User: How can a nanobody grip a site where greasy strand side chains lie beside a polar, arginine-bearing loop? The target is UPF0250 protein CMP07_13270, from Gammaproteobacteria.

Target sequence: MNIKLDTEGALEFPCRYPVKAMTHARERALDQVITAIANQGADPDRASVTVRPSRNGRFQSITVEVHAQSRTQLESVYSSLRALDVVVMTL

Starting nanobody: QWQLVESGGGLVQAGGSLRLSCTASGFTVSRVFTGWYRQTAGNEREWVAFIYTNGTPDTADSVKGRFTISRDNAKNTVYLQMNSLKPEDTAVYYCVAKDKRYNRESWGQGTPVTVSS

Folding the sequences together gives this model.
């Protein structure tokens, strides 16, 4: 589970939330992350995307702001990301 | 059941060093992806360092040259050596393990590190 969403103060929905995924450094990783978020209806903001490679280039951190309508939807986004082979961990 | 037990956190002065340890039970660390992430007081979440099953390490650019991840297979333990610590390194550090073969993962409870100026 992403860093125990319950550790923040109560999230108020709808909200924009920065979803972070650590992926292998593969060409299609970003596309897969964006597609997984969109499939949950969470409207990923492509303009918000940041990609930060690791020092040795084996991994990358992808951050995408999403428009989450509910805690359940946000949890489904994280579950979908964890199911991707290219995603190592979600944050 | 997979368990990860972290130790080695605490209070340290800027410029100091700490060594975090993460001992695994229920699985073999050399067979899984392991590493560390941290969460700051501002709730910023970031990965810190990971080590592949073959022992190849990688680190986040923010800790380049200061933090080193290593593994002792005989002790089933992963280490994070943190040198030249800065106040911005203040965070709760979490050990993580992931086995992609079975999509199985475990997180520790976290060990707090405070770096005072």

Advisor: It has to cover nonpolar surface while giving partners to any polar groups it takes out of water. Every structure and binding effect here is computed, with none measured. Numbering is sequential along each chain and follows no antibody scheme. Each trial alters the incumbent, the best nanobody so far, and is compared with it.

User: What does K98F do in CDR3?

Advisor: Predicted affinity is essentially unchanged, so the start remains the incumbent. Lys98 rests against target Met89, whereas phenylalanine rests against target Val88, apparently an even trade of nonpolar contact.

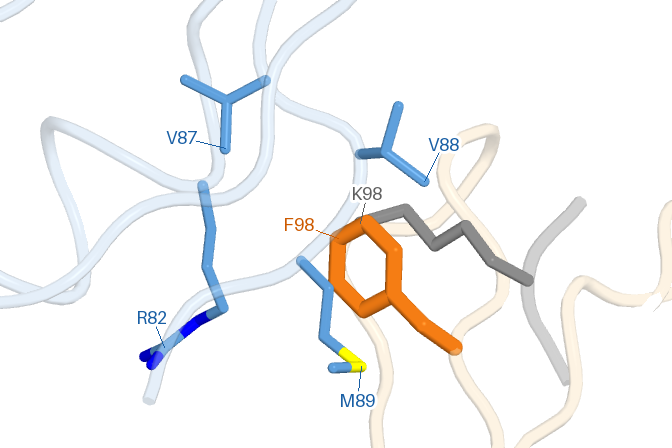
K98F, with the old side chain gray, the new one orange, and target Arg82, Val87, Val88 and Met89 blue. Throughout, dashed lines are the polar contacts of just the one model drawn; the text follows the consensus of the predictions, so the two can differ.

User: And F50I/D58T, in CDR2?

Advisor: Predicted affinity falls sharply, and the pair is dropped. In the incumbent, Phe50 touches target Met22, while Asp58 hydrogen-bonds to target Ser54 and the loop backbone at Arg55, Asn56 and Arg58. The variant cannot be placed reliably, and this trial cannot apportion the blame.

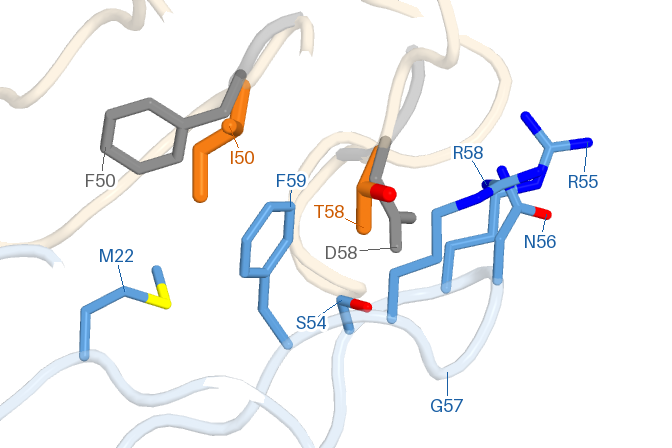
F50I/D58T laid onto the earlier pose, near target Met22 and Ser54 through Phe59.

User: What about P57T?

Advisor: Predicted affinity holds steady, and proline stays. The backbone of Pro57 hydrogen-bonds to target Asn56 and Arg58, and threonine keeps the bond to Asn56. Binder Tyr52 loses target Arg58 while binder Phe33 gains target Met22, changes that may offset each other.

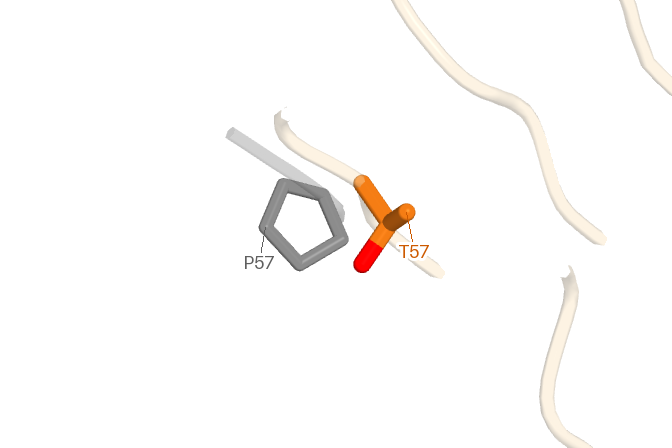
P57T, with no target residue close enough to be drawn.

User: How does F33N/Y52L fare?

Advisor: Predicted affinity rises, making this the incumbent. In CDR1, Phe33 lies against target Val88, whereas asparagine only grazes Val88 and Met89. In CDR2, Tyr52 contacts target Arg58 and Phe59, and leucine keeps Phe59. The binder's framework also gains a salt bridge from Glu44 to target Lys20 and a hydrogen bond from Arg45 to target Tyr17. Shedding the rings may let the nanobody settle differently, but neither replacement can be credited alone.

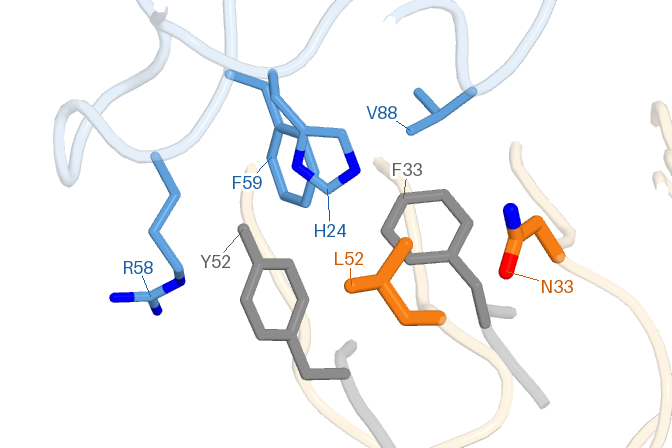
F33N/Y52L beside target His24, Arg58, Phe59 and Val88.

User: What follows from N33I?

Advisor: Predicted affinity falls, so Asn33 stays. Isoleucine presses on target Val88 and Met89, which asparagine only brushes, but the hydrogen bonds from binder Arg45 to target Tyr17 and binder Pro57 to target Arg58 disappear. Closer local packing seems to come at the expense of the wider fit.

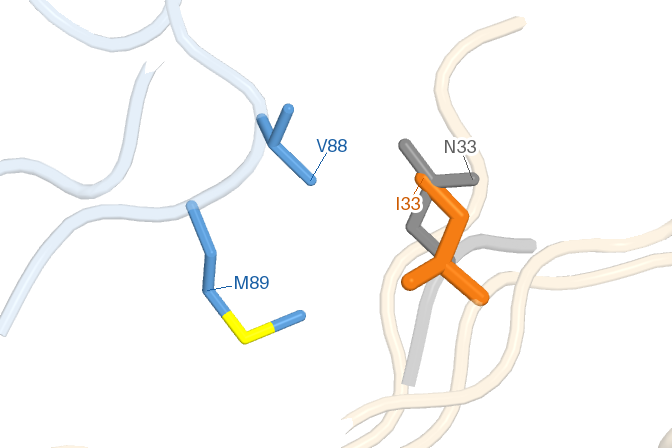
N33I beside target Val88 and Met89.

User: And V96A/E105Q, in CDR3?

Advisor: The pair lowers predicted affinity and is set aside. Alanine, like Val96, touches target Met89. Glu105 contacts target Arg82 and hydrogen-bonds to the side chain and backbone of target Thr90; glutamine keeps the backbone bond and leans on Met89. Binder Arg45 also loses its bonds to target Tyr17 and Leu91. Either replacement could be responsible.

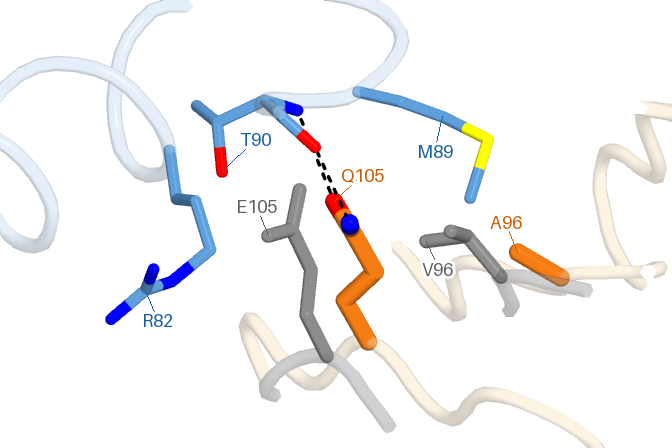
V96A/E105Q with target Arg82, Met89 and Thr90.

User: What happens with F50L?

Advisor: Predicted affinity rises, and Leu50 is carried forward. The incumbent's Phe50 now sits against target Phe59, Val88 and Met89, and leucine reaches the same residues. Binder Asp58 gains a bond to the backbone of target Gly57 and contact with target Arg58. The smaller hydrophobe plausibly covers the patch while letting CDR2 fit the loop more closely.

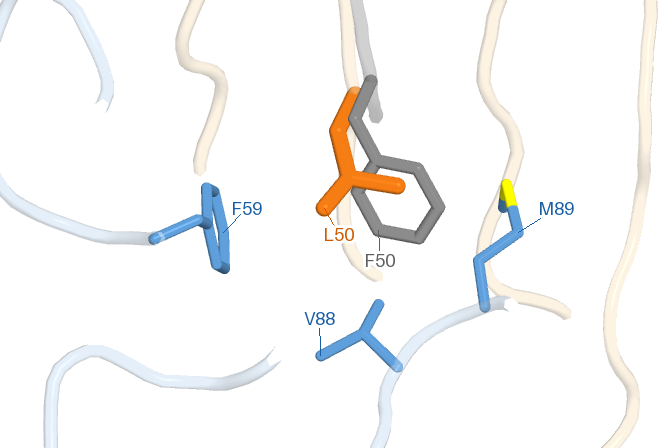
F50L with target Phe59, Val88 and Met89.

User: What does D58T do alone?

Advisor: Predicted affinity falls steeply, and Asp58 is retained. Aspartate hydrogen-bonds to target Ser54 and Asn56 and to the target backbone from Arg55 through Arg58. The threonine variant has no dependable binding position, probably because a neutral hydroxyl cannot stand in for that carboxylate. This replacement could therefore account for the F50I/D58T result.

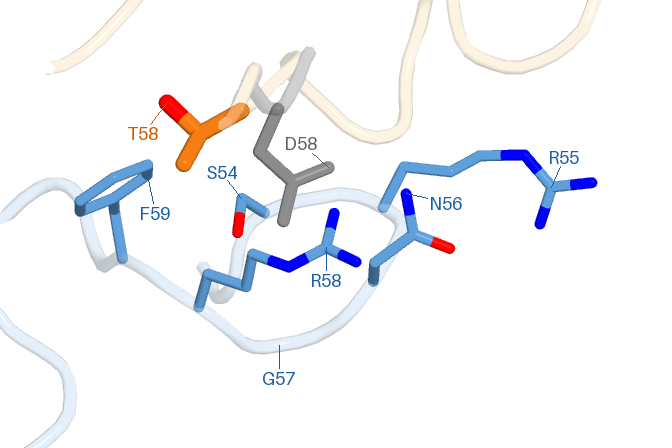
D58T laid onto the earlier pose, beside target Ser54 through Phe59.

User: And L52E/D58Y?

Advisor: There is a large fall in predicted affinity, so the incumbent stands. Leu52 covers target Phe59 and Val88, and Asp58 holds the target loop, but the variant yields no trustworthy complex. A charge on the greasy patch and a bulky ring in the polar loop could each be costly.

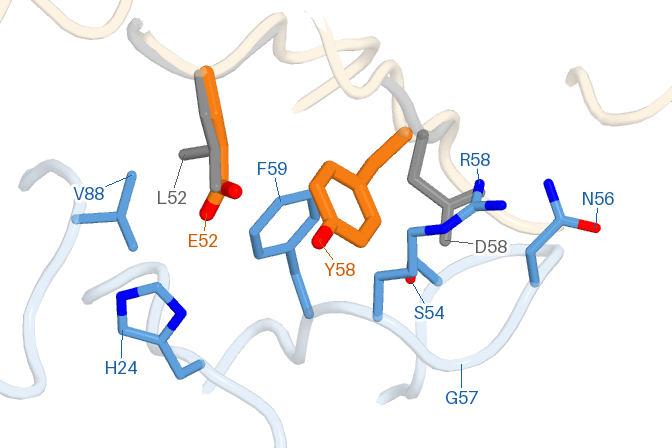
L52E/D58Y laid onto the earlier pose, near target residues including Ser54, Asn56, Phe59 and Val88.

User: How does K98G fare?

Advisor: It raises predicted affinity and joins the incumbent. By now Lys98 hydrogen-bonds to the backbone of target Arg82 and Val87. Glycine gives up those bonds and merely skims target Met89, but binder Asn103 gains bonds to target Ser79. Since phenylalanine here makes no difference in the starting design, glycine's small size or backbone freedom may be what lets CDR3 reach the target helix.

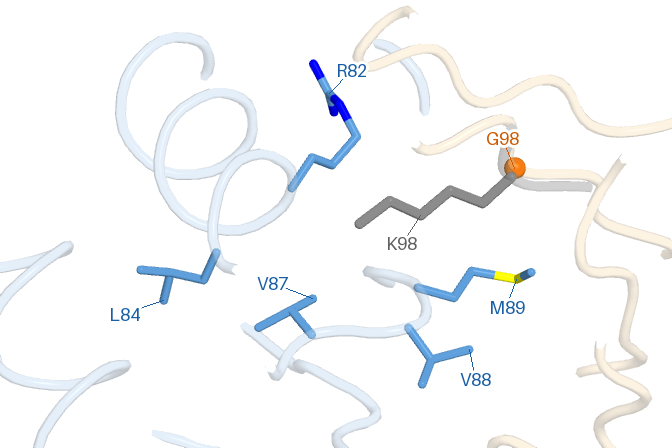
K98G with target Arg82, Leu84, Val87, Val88 and Met89.

User: What about N33D?

Advisor: Predicted affinity stays level, and Asn33 remains. Both side chains lie against target Val88, with nothing changing elsewhere. They are similar in size and shape, and the added charge appears to matter little.

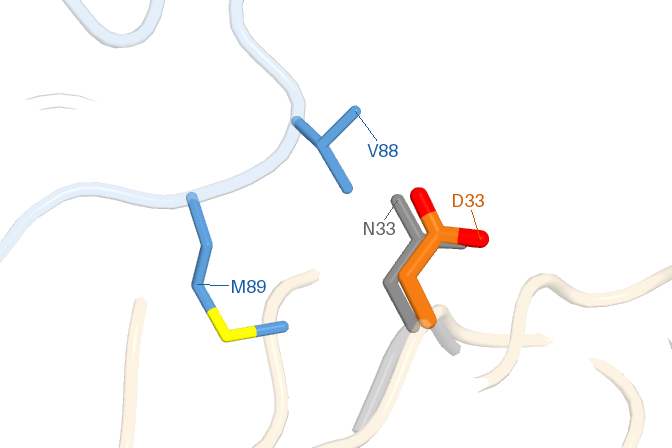
N33D beside target Val88 and Met89.

User: What comes of P57D/D58E?

Advisor: Predicted affinity hardly moves, so neither is kept. Asp57 loses proline's backbone bond to target Arg58. Glu58 preserves the bonds to target Ser54 and Asn56, loses those to the backbone of Gly57 and Arg58, and forms a salt bridge with Arg58. A longer carboxylate seems workable, at least in this pairing.

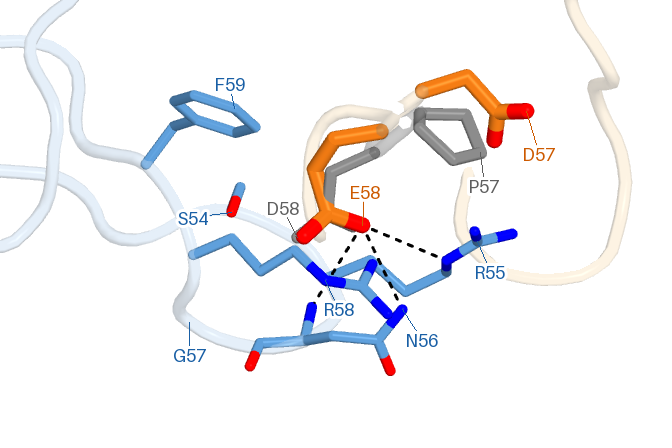
P57D/D58E beside target Ser54 through Phe59.

User: And N33L?

Advisor: Predicted affinity falls, leaving the incumbent in place. Asn33 touches target Val88, and leucine adds target Met89. However, binder Leu50 and Leu52 both lose Val88, and binder Asp58 no longer nestles against target Ser54. As with isoleucine, a hydrophobic side chain here appears to disturb other contacts.

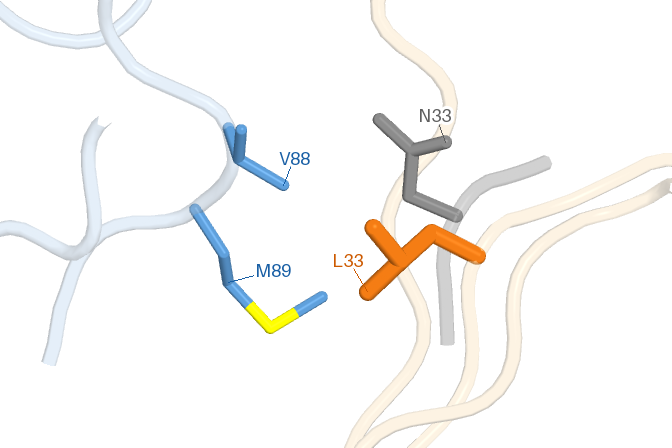
N33L beside target Val88 and Met89.

User: What does E105Q do by itself?

Advisor: Predicted affinity is about the same, and Glu105 stays. Glutamine keeps the contacts with target Arg82, Met89 and Thr90, including the hydrogen bonds to Thr90, so the charge looks dispensable. That casts suspicion on V96A in the earlier pair, although the incumbent has changed since then.

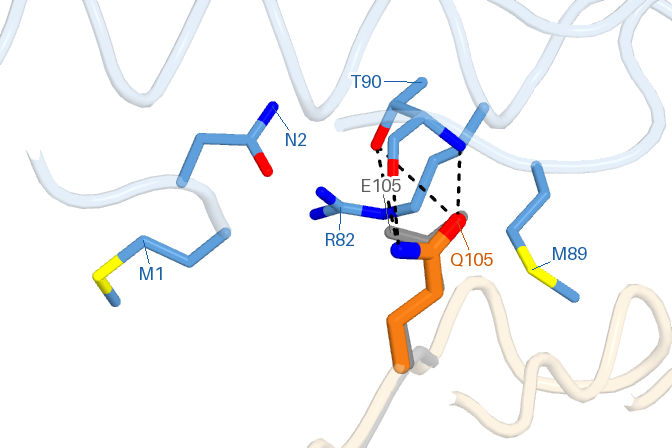
E105Q with target Met1, Asn2, Arg82, Met89 and Thr90.

User: How about T56Y/V96W?

Advisor: Predicted affinity falls a long way, and the pair is discarded. Thr56 sits at the fringe of target Arg58 and Phe59, and Val96 rests on target Met89. The variant's placement is too uncertain to read contacts from. Crowding by either large ring is a reasonable guess.

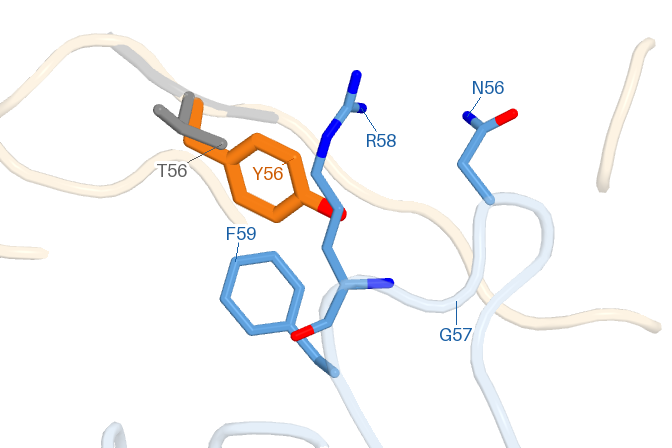
T56Y laid onto the earlier pose, near target Asn56, Gly57, Arg58 and Phe59.

User: What does T59Y do?

Advisor: It leaves predicted affinity much as it is, so Thr59 stays. Either residue makes a backbone-to-backbone hydrogen bond with target Arg55, which may explain the tolerance. Tyrosine also lies against that arginine, while binder Leu52 loses target Val88.

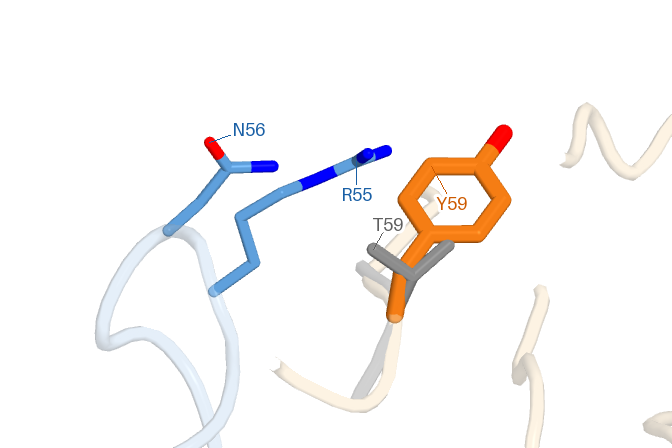
T59Y beside target Arg55 and Asn56.

User: And D58S?

Advisor: Predicted affinity falls, and aspartate is kept. Serine touches target Phe59 but makes none of Asp58's hydrogen bonds to the target loop, and binder Pro57 loses its bond to target Arg58. This again suggests that the loop favors a carboxylate over a hydroxyl.

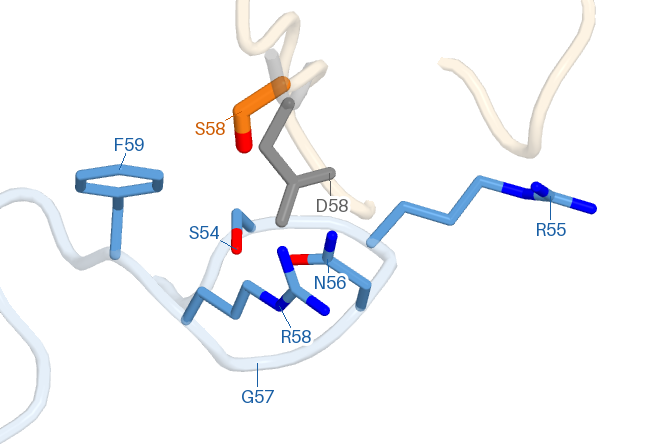
D58S beside target Ser54 through Phe59.

User: Which design is best overall?

Advisor: The one carrying F33N/F50L/Y52L/K98G. Its predicted affinity is far above the start's, and its interface is modelled with moderate confidence.

Final sequence: QWQLVESGGGLVQAGGSLRLSCTASGFTVSRVNTGWYRQTAGNEREWVALILTNGTPDTADSVKGRFTISRDNAKNTVYLQMNSLKPEDTAVYYCVAGDKRYNRESWGQGTPVTVSS

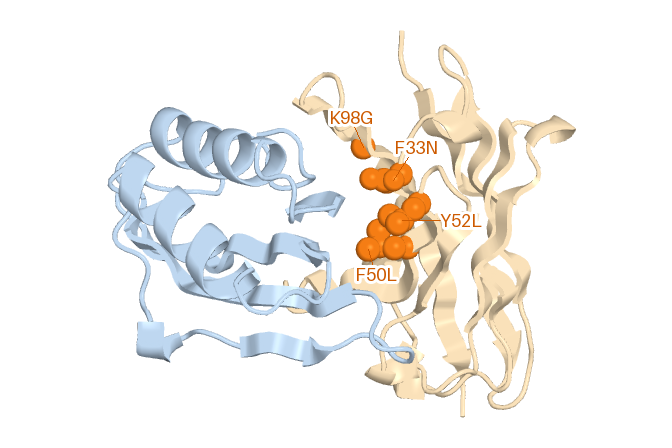
The whole final complex, with the target pale blue, the binder pale orange and side chains that differ from the start as orange spheres.

User: What does this target want from a binder?

Advisor: The predictions most clearly favor a carboxylate at binder position 58, facing target Ser54 through Arg58. Aspartate serves, as does glutamate alongside Asp57. They also favor leucine at binder position 50 against target Phe59 and Val88, with Leu52 beside it and a small polar residue at 33, though Leu52's benefit is seen only together with Asn33.

In CDR3, they favor Gly98, with Asn103 reaching target Ser79, Val96 on target Met89, and glutamate or glutamine at 105 bonding to target Thr90. Other modelled contacts go untested, including binder Glu44 with target Lys20, binder Trp47 with target Met22, and binder Lys100 with the target backbone.

The predictions argue against serine or threonine at binder position 58 and leucine or isoleucine at 33. They also disfavor L52E/D58Y, T56Y/V96W and V96A/E105Q, each judged as a pair. Overall, they favor modest side chains over the greasy patch that leave the surrounding hydrogen bonds intact.